# Reviewing a nanobody interface on a sigma factor's paired helices

The target is a sigma-70 family RNA polymerase sigma factor from Planctomycetota, and the sequence shown may be only one domain of it. Proteins of this family guide RNA polymerase to promoters.

Target: MREDVLEHFVRELTGHQNRLYGYIYSLVGDHDRAADVLQETNLALWRRAAEYDPARPFLPWAFGVARMQVLAHLRDRRRDRLLLDAELAELLAEDVQRESAKLDRIQAALRECLGKLSEANRELVERRYFRSEPLEQIAQRAGRTLSAIKVALLRVRRQLGECVQRRLSADA

The binder is a nanobody of 114 residues, numbered sequentially along the chain shown.

Starting design: QVQLVETGGGLVQPGGSLRLSCTASGFTFFRYIMTWYRQAPGKQRELVAVIGDDGSSTNYTDSVRGRFTISRDNTKNMVYLQMNSLKPEDTAVYYCNVIGGNSWGQGTQVTVSS

## The site on the target

The site lies on two helical stretches of the target. One runs from Leu6 to Gln17 and offers Val10, Leu13 and Thr14 as a mostly nonpolar strip, with Glu7 near one end. The other runs from Leu38 to Arg47 and contributes Gln39, Asn42, Leu43 and Trp46, with charged Glu40 and Arg47 alongside.

In the starting design, the binder's CDR1 sets Arg31 against Glu40 in a salt bridge, Tyr32 against Gln39, and Ile33 against Asn42 and Trp46. In its CDR2, Val50 contacts Val10 and Trp46, Asp53 touches Leu43 and pairs with Arg47, and Asn59 lies over Leu6, Glu7 and Val10. In its CDR3, Ile99 fills the space by Leu13, Thr14 and Asn42. Framework Arg65 pairs with Glu7.

Every structure and every binding outcome here is computed from modelled complexes; none is measured.

## The CDR2 face and the edges of the paratope

The first variant is V50K + G52S + S57A, all in CDR2. As for this trio, the binder is predicted to end up binding far worse, and the working design stays as it was. Val50 and Ser57 both rest on the target's Trp46 beforehand, and Gly52 grazes it; afterwards the model cannot place the binder reliably. A likely contributor is Lys50, which brings a charge to a spot lined by Val10 and Trp46, but the three substitutions are not separated.

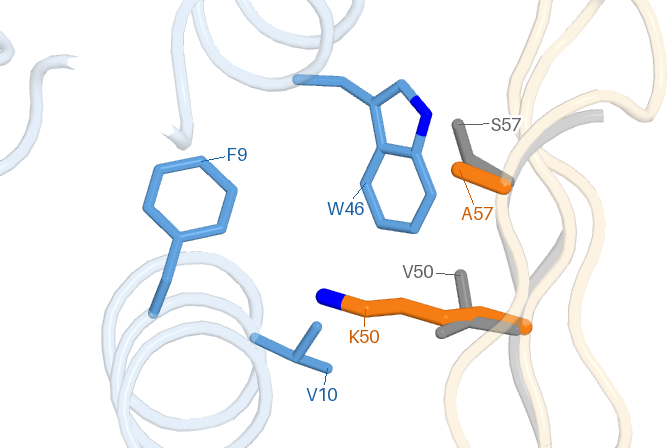
V50K and S57A in orange over the old gray side chains, on the earlier design's pose, with the target's Phe9, Val10 and Trp46 in blue. Throughout, dashed lines are the polar contacts of just the one model drawn; only those that persist from model to model count as bonds in the text.

Next comes D53S + G100L, one substitution in CDR2 and one in CDR3. In silico, this variant's affinity declines sharply relative to the working design, which is kept. Asp53 starts out touching the target's Leu43 and pairing with Arg47, while Gly100 brushes Gln17. No trustworthy placement survives. Serine cannot supply the lost negative charge, and leucine adds bulk where glycine had none; either could matter.

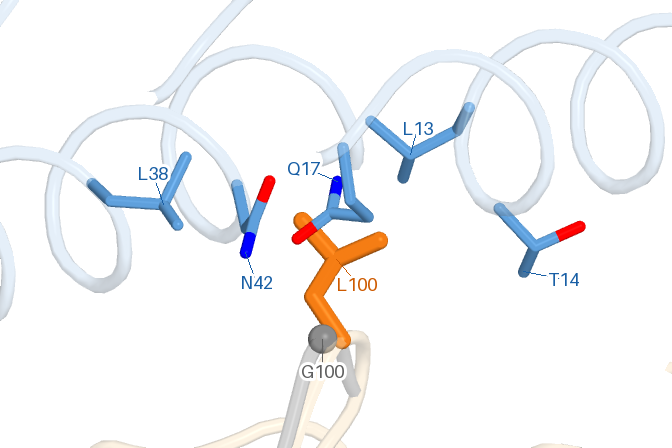
G100L on the earlier design's pose, with the target's Leu13, Thr14, Gln17, Leu38 and Asn42.

D53T + G100N changes the same two positions. It is evaluated for its effect on binding to the target, and the computed call is strongly unfavorable, so the working design is unchanged. Again the starting contacts to Leu43, Arg47 and Gln17 on the target have no dependable counterpart in the new model. Threonine is also uncharged and asparagine also larger than glycine, so the same two suspicions stand, still unseparated.

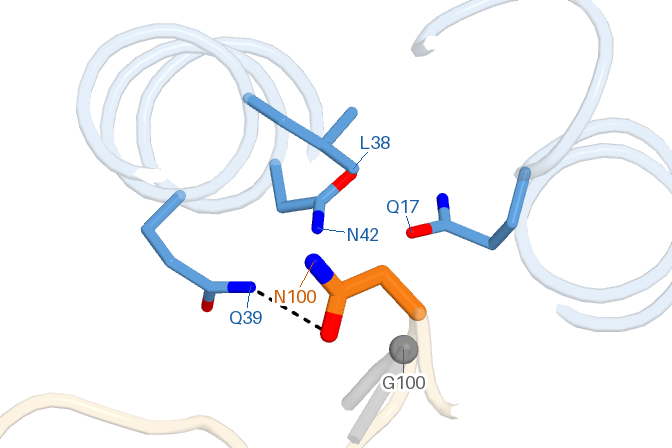
G100N, with the target's Gln17, Leu38, Gln39 and Asn42.

The Y32N + T58R variant pairs a CDR1 substitution with one in CDR2. Set against the working design, its predicted binding is found to be roughly indistinguishable, and it is not carried forward. Tyr32 lies against the target's Gln39; Asn32 stays there and adds a hydrogen bond to it. Arg58 still only skims Leu6, and the slight touch on Trp46 goes. The polar bond may make up for the lost aromatic surface, leaving no net gain.

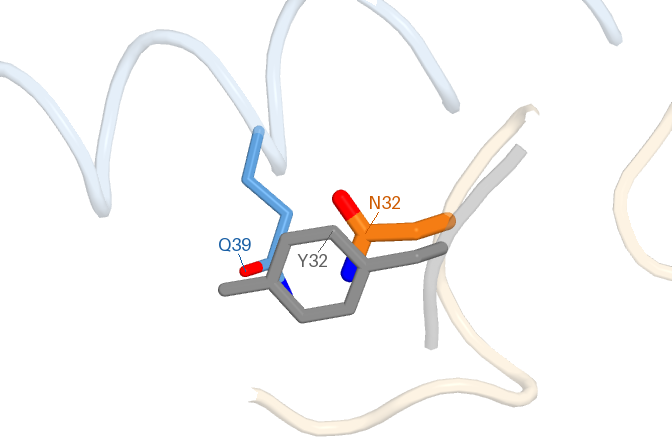
Y32N, with the target's Gln39.

## The CDR3 contact at position 99

I99L is a single substitution in CDR3. As for this change, the binder is predicted to end up binding better, and Leu99 joins the working design. Ile99 contacts Leu13, Thr14 and Asn42 on the target, with a backbone hydrogen bond to Gln39. Leu99 keeps all of that, reaches Gln17, and gains a backbone hydrogen bond to Asn42. Leucine's differently branched side chain probably fits this space better. The gain comes even though Arg31 loses its salt bridge with Glu40 and Val50 its contact with Val10.

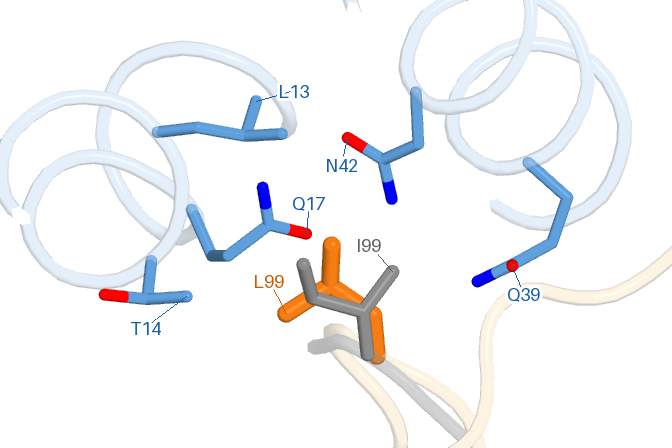
I99L, with the target's Leu13, Thr14, Gln17, Gln39 and Asn42.

L99I + G101S puts isoleucine back and adds a serine two residues along. In silico, the variant's affinity declines sharply relative to the working design, which keeps Leu99 and Gly101. Ile99 now contacts only Leu13 and Thr14 on the target, without the backbone hydrogen bonds to Gln39 and Asn42. L99I alone would simply restore the starting design, which is predicted to be less far behind, so the extra loss points to G101S. Neither Gly101 nor Ser101 makes a steady target contact; perhaps serine disturbs the loop.

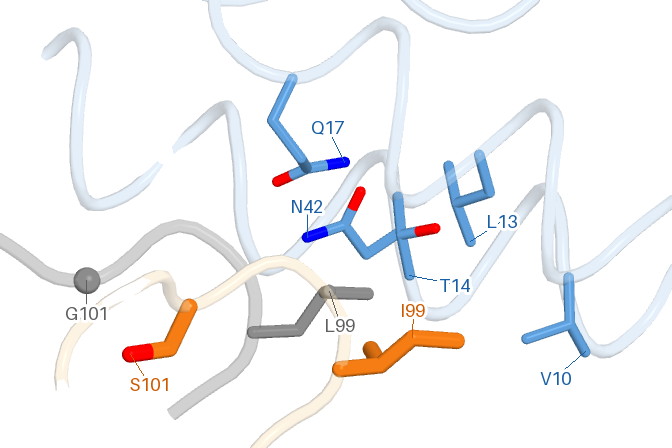
L99I and G101S, with the target's Val10, Leu13, Thr14, Gln17 and Asn42.

## The nonpolar core shared by CDR1, CDR2 and CDR3

I33V + V50L exchanges one nonpolar side chain for another in both CDR1 and CDR2. It is evaluated for its effect on binding to the target, and the predicted call is unfavorable; Ile33 and Val50 remain. Ile33 sits against the target's Asn42, Leu43 and Trp46, and the smaller Val33 gives up Asn42. Leu50 holds Trp46 and regains Val10. The lost reach at position 33 may outweigh that gain, though the pair was not split.

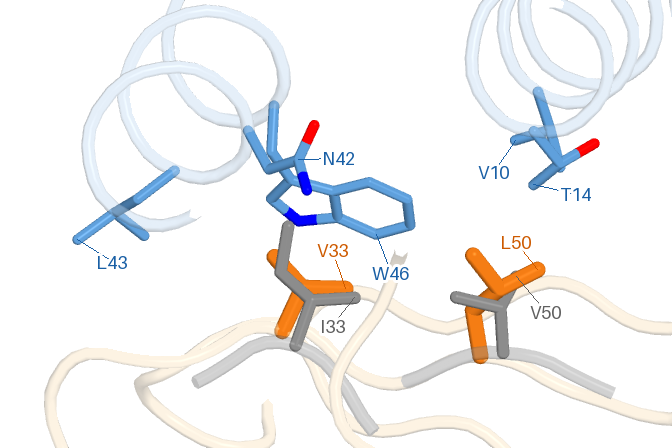
I33V and V50L, with the target's Val10, Thr14, Asn42, Leu43 and Trp46.

The I33P + G52A + G101S variant touches all three loops. Set against the working design, its predicted binding is found to be far inferior, and nothing is carried forward. Ile33's contacts with the target's Asn42, Leu43 and Trp46 have no reliable replacement, because the binder's placement itself becomes uncertain. Proline restricts the backbone and could distort CDR1, while G101S again accompanies a steep loss; the blame cannot be divided.

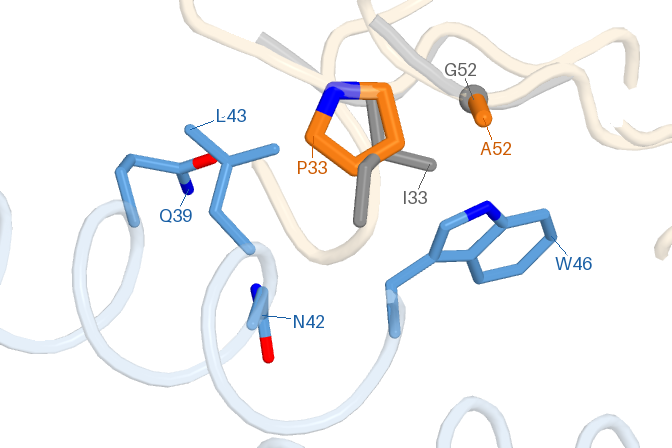
I33P and G52A on the earlier design's pose, with the target's Gln39, Asn42, Leu43 and Trp46.

S57V + L99H combines CDR2 and CDR3. As for this pair, the binder is predicted to end up binding far worse, so Ser57 and Leu99 stay. Ser57 lies on the target's Trp46, and Leu99 on Leu13, Thr14, Gln17 and Asn42; the new model holds neither set with confidence. Histidine is more polar than leucine, a plausible mismatch beside Leu13, but S57V may share the fault.

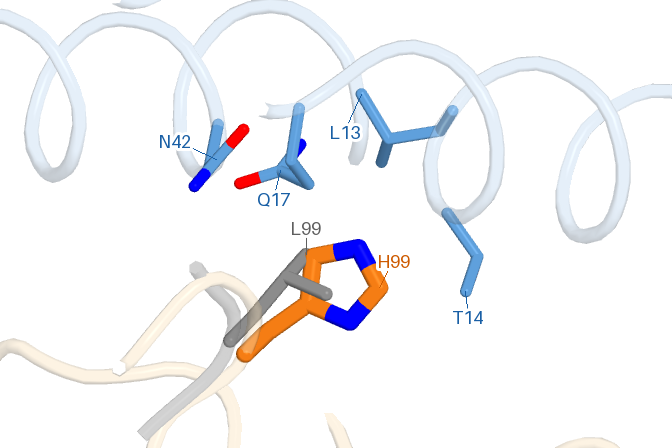
L99H, with the target's Leu13, Thr14, Gln17 and Asn42.

R31D + I33Q + L99A alters two CDR1 residues and the CDR3 leucine. In silico, this variant's affinity declines sharply relative to the working design, which is retained. Arg31 is only skimming the target's Leu43 at this stage, whereas Ile33 and Leu99 make the broad contacts with Asn42, Trp46, Leu13 and Thr14. None is modelled dependably afterwards. Glutamine puts a polar group in a nonpolar setting and alanine leaves much of leucine's volume empty, so both probably hurt.

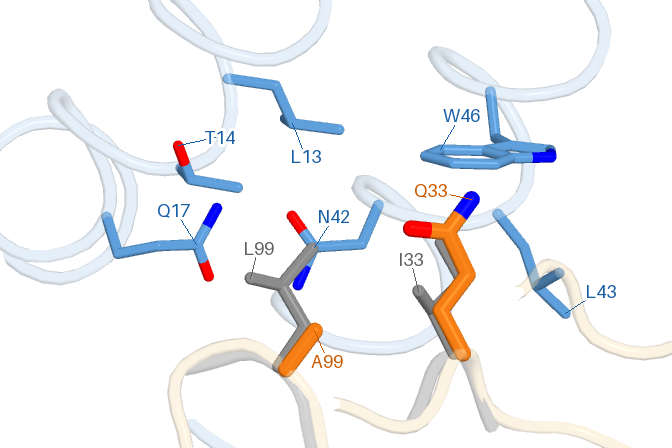
L99A and I33Q on the earlier design's pose, with the target's Leu13, Thr14, Gln17, Asn42, Leu43 and Trp46.

D53G + L99Q follows. It is evaluated for its effect on binding to the target, and the predicted call is strongly unfavorable; the working design does not move. Asp53 brings contact with the target's Leu43 and a salt bridge to Arg47, and glycine has no side chain to provide either. Gln99 is close to leucine in length but polar, which likely suits Leu13 poorly. The model gives no firm placement from which to weigh the two.

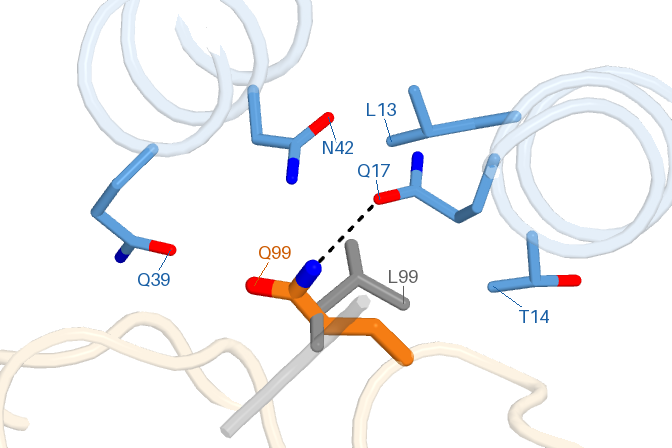
L99Q, with the target's Leu13, Thr14, Gln17, Gln39 and Asn42.

The I33A + L99I variant trims CDR1 and restores the original CDR3 residue. Set against the working design, its predicted binding is found to be far inferior, and neither substitution is kept. Because L99I alone recreates the starting design, the loss beyond that level points to I33A. Alanine is probably too small to cover the target's Asn42, Leu43 and Trp46 as Ile33 does, although the uncertain model shows no replacement contacts.

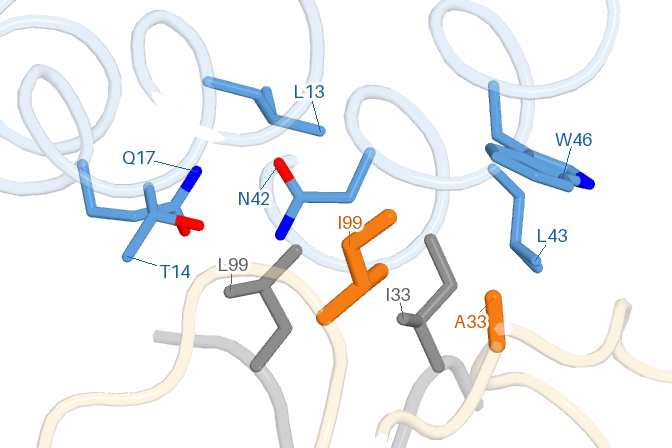
L99I and I33A, with the target's Leu13, Thr14, Gln17, Asn42, Leu43 and Trp46.

I33L + D53F + L99M keeps positions 33 and 99 nonpolar and makes position 53 aromatic. As for this trio, the binder is predicted to end up binding far worse, and the working design stands. Phe53 cannot keep Asp53's salt bridge with the target's Arg47, and its bulk may not fit beside Leu43. Leu33 and Met99 are milder changes, yet with no confident placement they cannot be cleared.

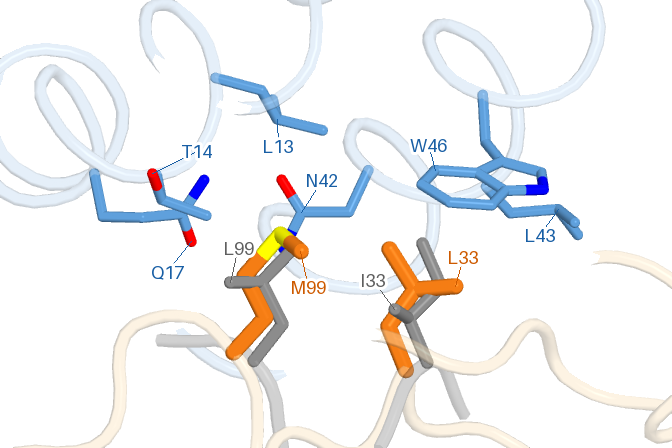
L99M and I33L, with the target's Leu13, Thr14, Gln17, Asn42, Leu43 and Trp46.

## The CDR1 rim and the outer part of CDR2

F30Y + Y32R changes two residues in CDR1. In silico, the variant's affinity improves over the working design, and both substitutions are carried forward. Position 30 has no steady target contact before or after. Arg32 lies against the target's Gln39 as Tyr32 did, while neighboring Arg31 now rests on Leu43, with its charge near that of Arg47. A positive side chain may suit the surroundings of Glu40, although no salt bridge from Arg32 is modelled.

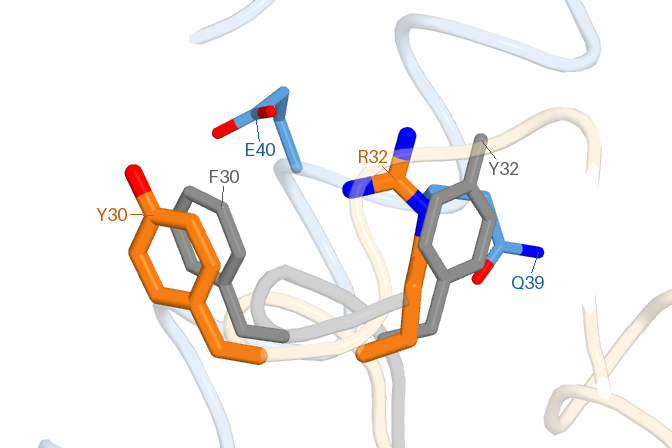
Y32R and F30Y, with the target's Gln39 and Glu40.

D53N + T58A + N59G alters three CDR2 positions. It is evaluated for its effect on binding to the target, and the predicted call is favorable, so all three enter the working design. Asn53 keeps the contact with the target's Leu43 but not the salt bridge with Arg47. Ala58 still just grazes Leu6, and Gly59 gives up Asn59's contact with Glu7, keeping a faint touch on Val10. These contacts show losses, not gains, and do not explain the improvement.

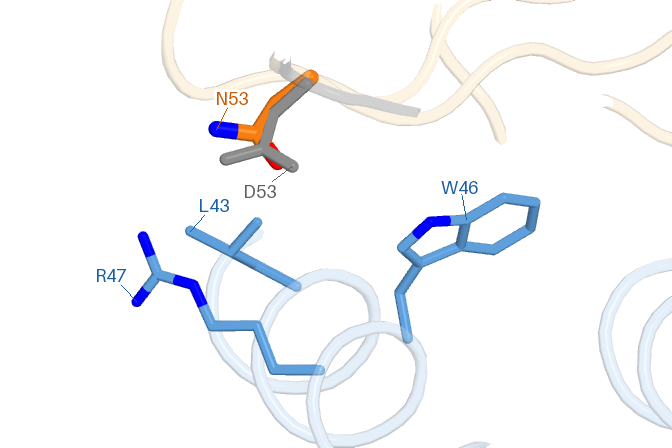
D53N, with the target's Leu43, Trp46 and Arg47.

The R32Y + G59N variant puts back earlier residues in CDR1 and CDR2. Set against the working design, its predicted binding is found to be far inferior, and Arg32 and Gly59 stay. Tyr32 still covers the target's Gln39, Asn59 contacts Val10 more fully, and Ser57 gains a hydrogen bond to Trp46. More contacts thus accompany a much poorer prediction, and the contacts offer no reason for it.

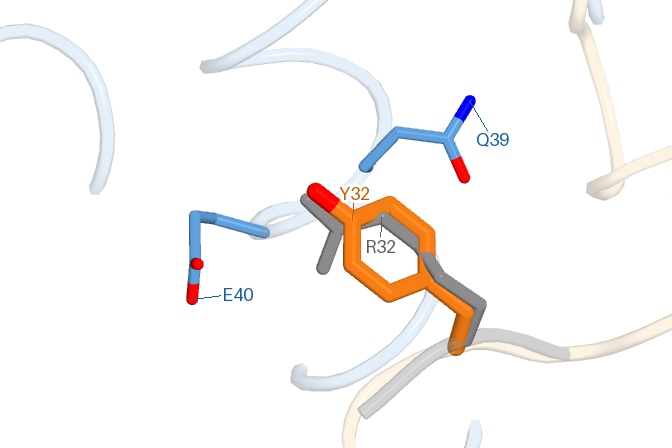
R32Y, with the target's Gln39 and Glu40.

R32Y then stands alone. As for this substitution, the binder is predicted to end up binding worse, and Arg32 is retained. Both side chains lie against the target's Gln39, so the listed contact does not tell them apart; arginine's positive charge near Glu40 remains a possible reason. This loss is smaller than that of the preceding pair, which suggests that G59N adds harm of its own.

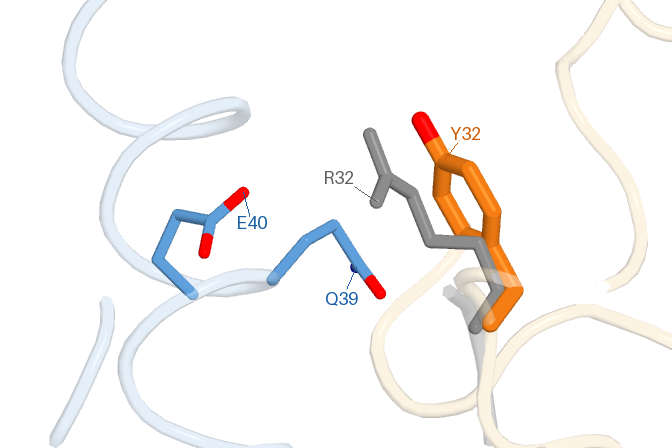
R32Y, with the target's Gln39 and Glu40.

G52L + G59S fills two glycine positions in CDR2. In silico, the variant's affinity is about on par with the working design, and it is not carried forward. Leu52 settles on the target's Trp46 and Ser59 on Val10, while the backbone hydrogen bonds from Leu99 to Asn42 and from Gly100 to Gln17 disappear. The added side-chain contact may be offset by those losses in CDR3.

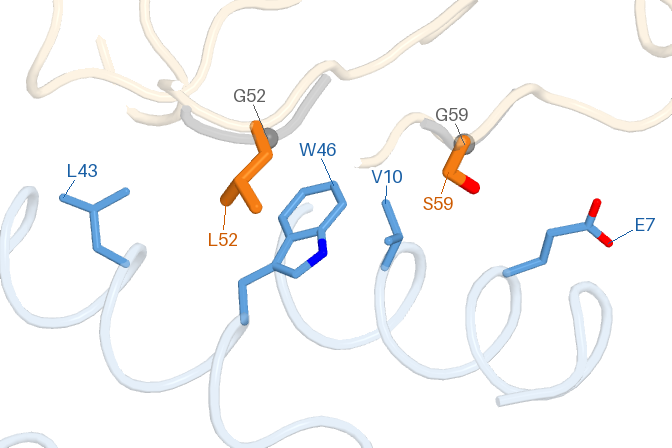
G52L and G59S, with the target's Glu7, Val10, Leu43 and Trp46.

## The final design

The overall best is the working design carrying F30Y + Y32R + D53N + T58A + N59G + I99L. It is predicted to bind far better than the starting design, with a confidently modelled interface.

Final design: QVQLVETGGGLVQPGGSLRLSCTASGFTFYRRIMTWYRQAPGKQRELVAVIGNDGSSAGYTDSVRGRFTISRDNTKNMVYLQMNSLKPEDTAVYYCNVLGGNSWGQGTQVTVSS

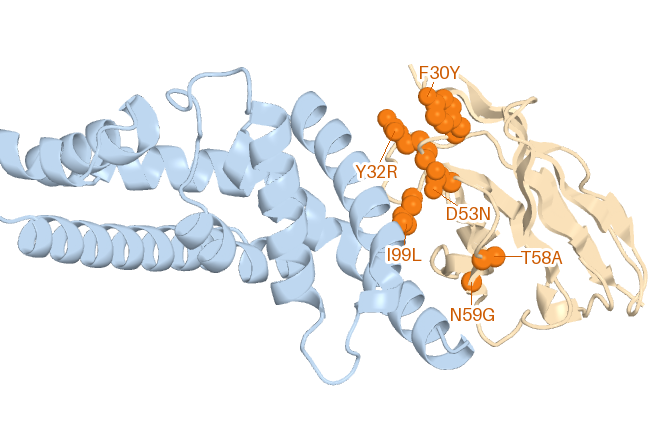
The whole final complex, with the target in pale blue, the binder in pale orange and the side chains that differ from the start as orange spheres.

## What this target wants from a binder

The predictions favor a nonpolar center with a polar, positively charged rim. At binder position 99, leucine is the best-supported choice: it covers the target's Leu13, Thr14, Gln17 and Asn42, and beats isoleucine in a direct comparison. Histidine, glutamine, alanine and methionine all appear in failed combinations, so they are doubtful rather than excluded. At position 33, isoleucine serves Asn42 and Trp46; alanine looks too small, and no other replacement tried there helps. At position 50, valine suits Val10 and Trp46, and lysine is a poor prospect.

On the rim, arginine at position 32 is predicted to do better than tyrosine against Gln39. Arg31 and Arg65 pair with the target's Glu40 and Glu7 in the final model and are sensible to keep. Asparagine at position 53 is acceptable without a salt bridge to Arg47, but its own benefit was never isolated, and serine, threonine, glycine and phenylalanine there all belong to failed combinations.

Glycine deserves care. Gly101 is best left alone despite making no steady contact, and Gly100 is best kept small. At position 59, glycine is favored over asparagine, while serine is tolerated alongside G52L. The broader lesson is to avoid judging a substitution by added contacts alone: here, some variants gain contacts and are still predicted to bind no better, or much worse.